# Swaps in a minibinder for a YceI-like protein

The target is a lipid/polyisoprenoid-binding YceI-like domain-containing protein.

Target sequence: MKNLKSIAVAAILALSTLTASAQTTKKVDVSKSKVLWIAKKVGGQHNGDIALKDGNLIFKDSKIVGGNFIVDMKTINSTDLEGEWKNKLDVHLKNEDFFNVETNPTATLVFKSIGAKSKNTYTVVGDLTIKGKTAPVTFDLVSNKGVAKAKLIIDRTIYDIKYGSKNFGALADKAIDDLFELNVNLKF

Starting binder sequence: QPGRRFTPEELAELGRALARGKRDAPFIFEELLRRGYSREEAERVLYALIEEAKREIERRERRARQ

Every structure and every effect on binding described here is computed, not measured.

## Mutant 1

What happens when the binder takes Leu18 to Val in helix 1 and Phe27 to Trp in helix 2?

Predicted binding is weaker, so the starting sequence remains the working design. Leu18 rests against target Val42, and Phe27 against target Trp85, Lys88 and His92. The mutant cannot be placed reliably; valine may be too short, or tryptophan too bulky.

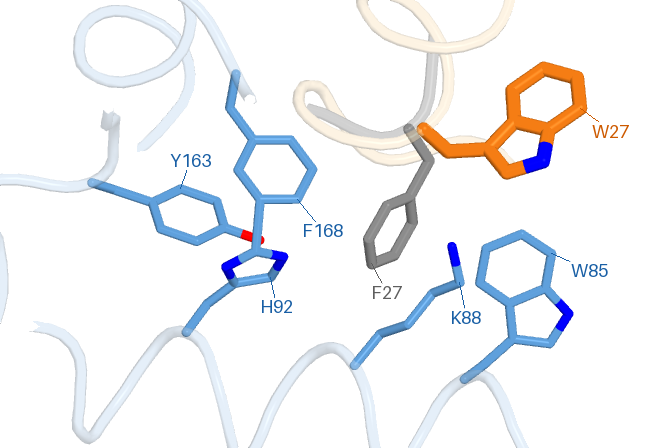
Phe27 (gray) to Trp (orange), overlaid on the earlier pose, with target residues including Trp85, Lys88 and His92 in blue. The close-ups each come from a single predicted structure, whose polar contacts are dashed; only those that persist from model to model count as bonds in the text.

## Mutant 2

How does the binder fare with Glu30 to Phe in helix 2 and Glu43 to Lys in helix 3?

The pair is predicted to be damaging and is dropped. Glu30 forms a salt bridge with target Lys88, while Glu43 lies against target Leu171. The new contacts are uncertain, but removing two negative charges and adding a positive one may suit this lysine-rich site poorly.

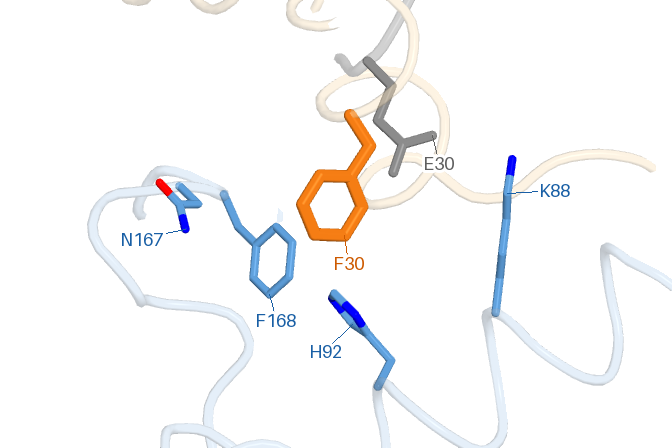
Glu30 to Phe, with target Lys88, His92, Asn167 and Phe168.

## Mutant 3

What follows from Leu18 to Phe together with Phe29 to Tyr in helix 2?

Both are predicted to be tolerated, with no clear gain, and neither is kept. Phe18 still meets target Val42. Tyr29 retains target Asn167 and Phe168 but loses Gly169, and binder Leu46 loses target Ala172. The rings apparently preserve enough packing.

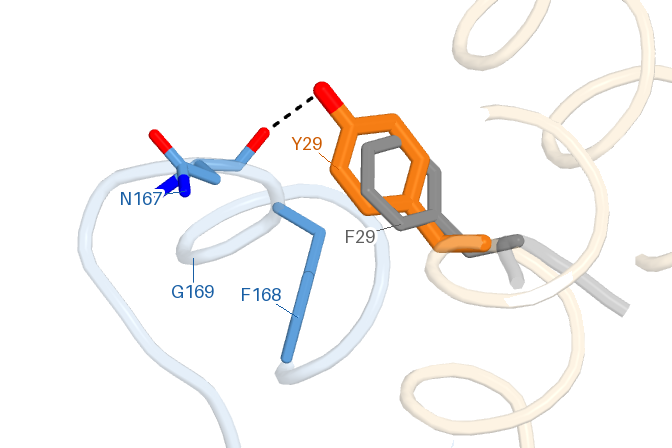
Phe29 to Tyr, with target Asn167, Phe168 and Gly169.

## Mutant 4

Does Lys54 to Arg, in helix 3, make a difference?

Computed binding stays about level, so the working design keeps lysine. Lys54 only grazes target Val42 and Lys174, whereas arginine leans on Val42 and hydrogen-bonds to the Lys174 backbone. These added contacts bring no evident benefit here.

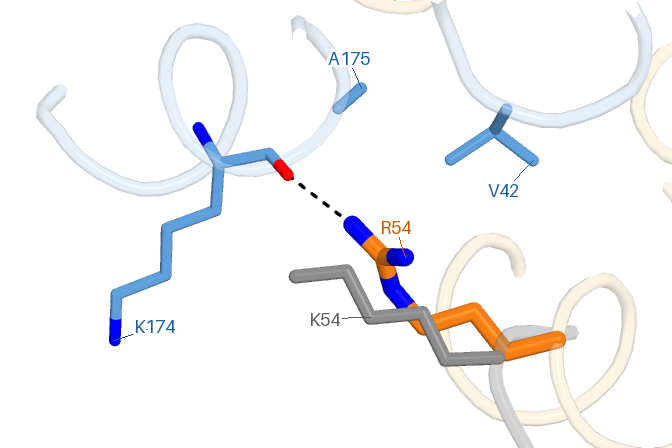
Lys54 to Arg, with target Val42, Lys174 and Ala175.

## Mutant 5

What do Phe29 to Leu and Leu33 to Asp, both in helix 2, do?

They make a poorer predicted binder, which is set aside. Phe29 covers target Asn167, Phe168 and Gly169, and Leu33 brushes Asn167. The mutant has no dependable placement, so the cost could lie in the lost ring or the new charge.

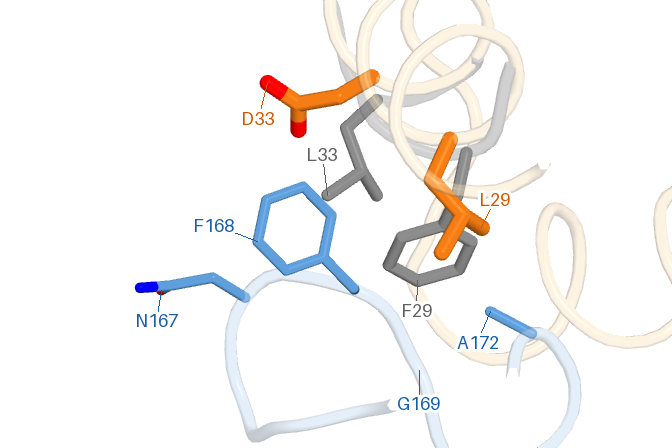
Phe29 to Leu and Leu33 to Asp, overlaid on the earlier pose, with target Asn167, Phe168 and Gly169.

## Mutant 6

What is the effect of shortening Glu43 to Asp?

Computed binding goes up, and this mutant becomes the working design. Where glutamate lies against target Leu171, aspartate hydrogen-bonds to the backbone of target Ala170. The shorter side chain probably positions its carboxylate better for this loop. Binder Glu30 also gains a hydrogen bond to target His92.

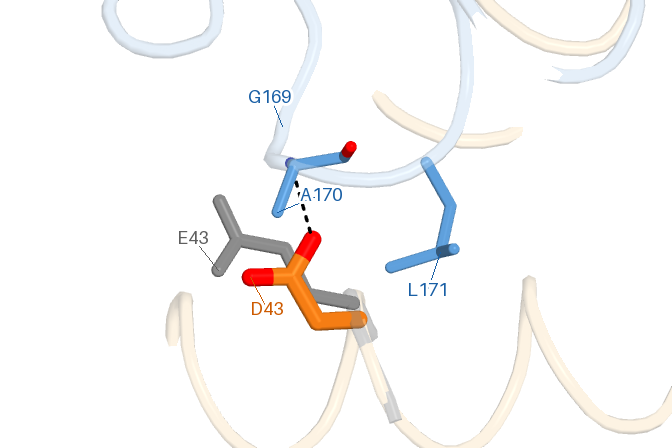
Glu43 to Asp, with target Gly169, Ala170 and Leu171.

## Mutant 7

How do Ala12 to Arg, Ile28 to Val and Asp43 to Phe, one in each helix, play out?

Predicted binding is far weaker, and none is retained. Ala12 and Ile28 have no steady target contacts, so suspicion falls on Phe43, which cannot make aspartate's hydrogen bond to target Ala170. Three swaps and an uncertain pose leave this unproven.

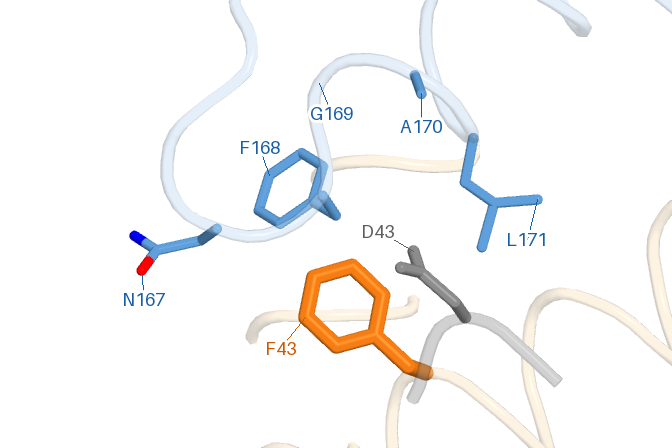
Asp43 to Phe, with the target loop from Asn167 to Leu171.

## Mutant 8

What comes of Ala25 to Asp, in helix 2?

This swap is predicted to be damaging, so alanine stays. Its methyl group sits against target Ala172. The mutant's pose is unresolved, but a larger, charged group probably fits this nonpolar contact badly.

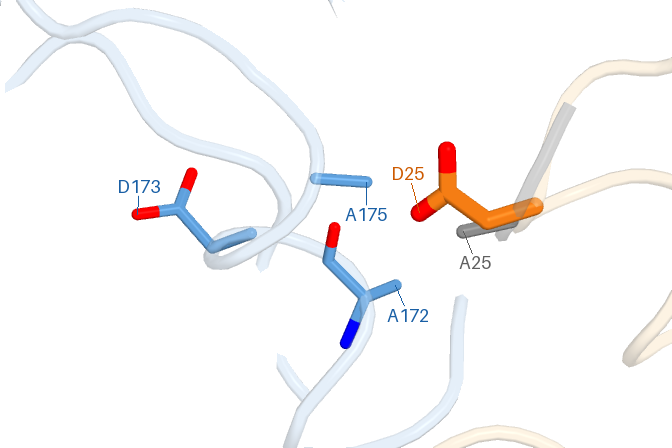
Ala25 to Asp, with target Ala172, Asp173 and Ala175.

## Mutant 9

How does the working design respond to Phe27 to Gln and Lys54 to Leu?

Computed binding goes down sharply, and both are discarded. Phe27 nestles among target Trp85, Lys88, Leu89 and His92, while Lys54 only skims target Val42. No reliable pose emerges. Losing the aromatic packing is a plausible cause, though Leu54 may contribute.

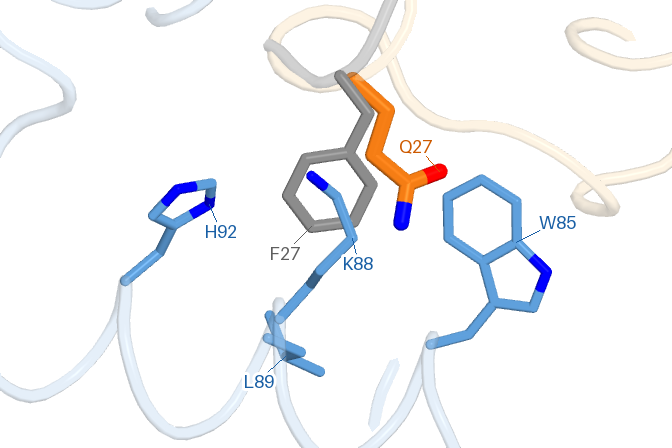
Phe27 to Gln, overlaid on the earlier pose, with target Trp85, Lys88, Leu89 and His92.

## Mutant 10

What about Leu18 to Ala combined with Arg39 to Tyr in helix 3?

The mutant is a much poorer predicted binder and goes no further. Leu18 here lightly touches target Val42 and Gly43. Arg39 lies along target Lys166 and hydrogen-bonds to the backbones of that residue and target Ser165. Tyrosine is unlikely to reproduce those bonds, although the new contacts are unknown and Ala18 may share the blame.

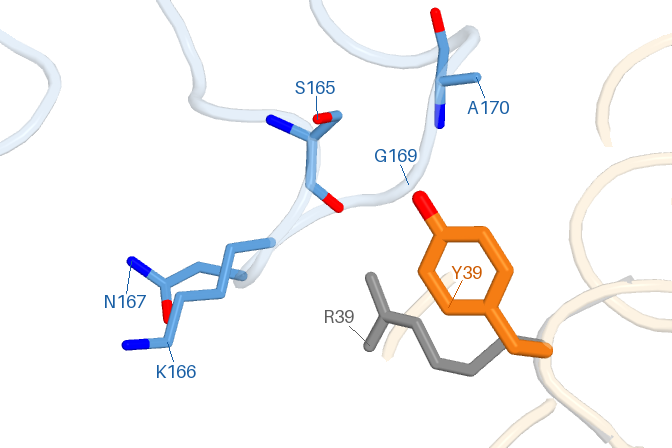
Arg39 to Tyr, overlaid on the earlier pose, with target Ser165, Lys166 and Asn167.

## Mutant 11

What happens when Ala19 to Ser, in helix 1, accompanies Lys54 to Arg?

The pair is predicted to be advantageous and joins the working design. Ser19, like alanine, just brushes target Gly43. Arg54 replaces a glancing contact with target Val42 by a hydrogen bond to the backbone of target Lys174, while binder Glu30 loses its salt bridge to target Lys88. Arginine alone makes little difference in mutant 4, so the gain may also depend on Ser19 or Asp43.

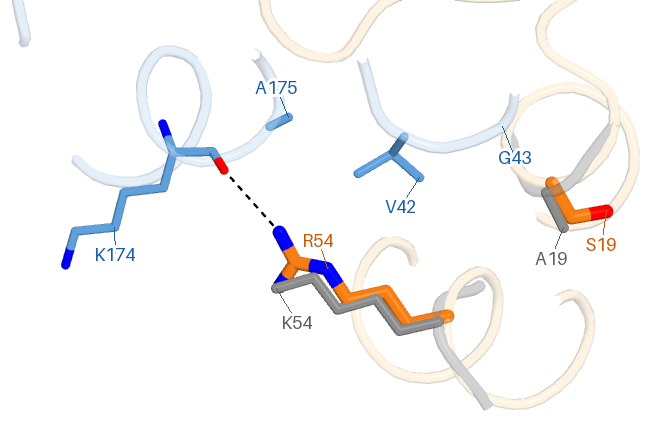
Lys54 to Arg and Ala19 to Ser, with target Val42, Gly43, Lys174 and Ala175.

## Mutant 12

Where does Arg54 to Met lead?

It leads to far weaker predicted binding, and arginine stays. Methionine is long, but its side chain cannot donate a hydrogen bond to the backbone of target Lys174. Although the mutant's placement is uncertain, this single swap suggests that arginine's charged tip matters in this design.

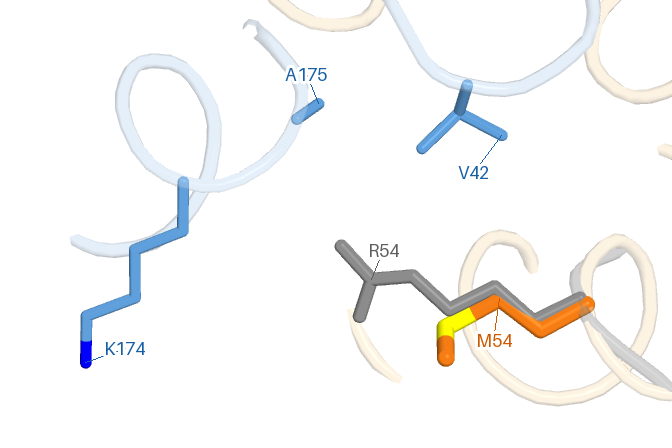
Arg54 to Met, overlaid on the earlier pose, with target Val42, Lys174 and Ala175.

## Mutant 13

What results from Ala12 to Arg plus Arg34 to Glu, the latter in helix 2?

Predicted binding is stronger, and both are carried forward. Position 12 has no steady target contact before or after. Arg34 sits near the like charge of target Lys88, whereas Glu34 makes no lasting contact, and binder Phe29 gains contact with target Asn167. Relief of repulsion is a likely explanation, though neither swap is tested alone.

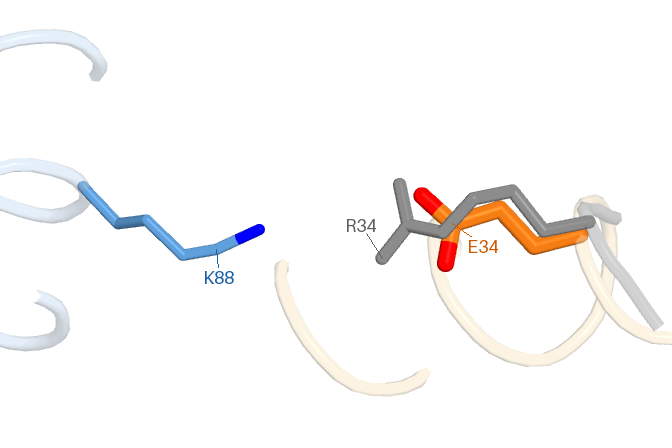
Arg34 to Glu, with target Lys88.

## Mutant 14

How do Leu18 to Val and Arg54 to Glu fare together?

They are predicted to be very damaging and are rejected. Val18 only grazes target Val42 and Gly43, where leucine sits firmly against Val42. Glu54 also just reaches Val42 and lacks the hydrogen bond to target Lys174, probably because a carboxylate cannot donate one. Binder Arg39 loses its bond to target Ser165, and binder Asp43 and Leu46 both lose target Leu171.

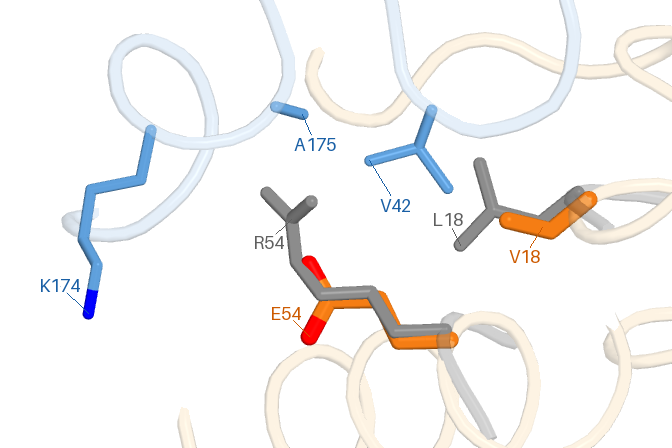
Arg54 to Glu and Leu18 to Val, with target Val42, Lys174 and Ala175.

## Mutant 15

What if Asp24 to Leu, in the loop after helix 1, is paired with Asp43 to Met?

Computed binding drops steeply, so both aspartates remain. Asp24 makes a salt bridge with target Lys41 and a hydrogen bond with target His46; Leu24 has no steady partner. Asp43 sits along target Gly169, Ala170 and Leu171, whereas Met43 meets target Pro136 in a different binding pose. The aspartates' polar contacts may help set the binder's orientation.

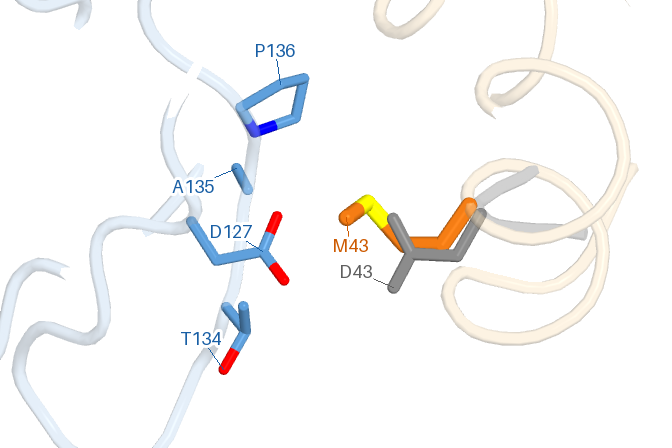
Asp43 to Met, with the old binder overlaid on the new pose beside target Asp127, Thr134, Ala135 and Pro136.

## Mutant 16

What is the effect of Arg20 to His, Glu30 to Met and Ile57 to Val, one in each helix?

The mutant is a better predicted binder and becomes the working design. Glu30, by now modelled as bonding to both target Lys88 and His92, gives way to a methionine resting on target Phe168. His20, like arginine, skims target Gly43, and Val57 has a lighter contact with target Val42 than isoleucine does.

Binder Leu46 gains target Ala172, and binder Tyr47 and Ile50 gain target Lys174, while binder Asp24, Arg39 and Asp43 each give up some contact. New nonpolar packing may outweigh the losses, but no single swap can be credited.

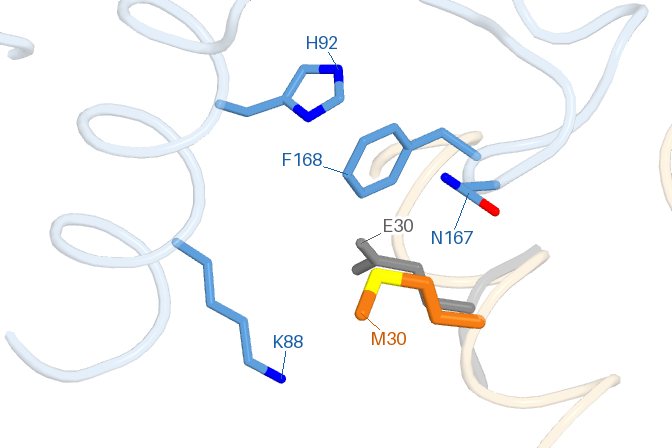
Glu30 to Met, with target Lys88, His92, Asn167 and Phe168.

## What the target wants

Mutant 16 is the best design overall, with a confidently modelled interface and far stronger predicted binding than the start. It carries Arg12, Ser19, His20, Met30, Glu34, Asp43, Arg54 and Val57.

Final sequence: QPGRRFTPEELRELGRALSHGKRDAPFIFMELLERGYSREEADRVLYALIEEARREVERRERRARQ

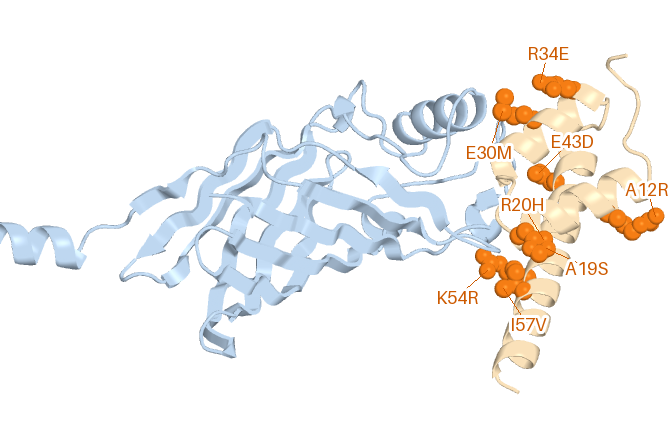
The final complex, with the target pale blue, the binder pale orange and side chains that differ from the start as orange spheres.

The predictions favor a nonpolar face on binder helix 2. It has small Ala25 against target Ala172, Pro26 and Met30 against target Phe168, Phe27 beside target Trp85 and His92, and an aromatic ring at position 29 along target Asn167 and Phe168. On helix 3, binder Leu46, Tyr47 and Ile50 extend the packing across the target stretch from Leu171 to Ala175.

Around this face, they favor well-placed polar groups. The binder's Gly21 and Arg23 backbones bond to target Lys41, and its Asp24 engages target Lys41 and His46. Binder Arg39, Asp43 and Arg54 reach the target backbone at Lys166, Ala170 and Lys174, respectively.

Single swaps argue against aspartate at binder position 25 and methionine at 54. Less directly, combined swaps argue against losing the rings at 27 and 29, making 24 or 43 hydrophobic, shrinking Leu18, replacing Arg39, or keeping a positive charge near target Lys88.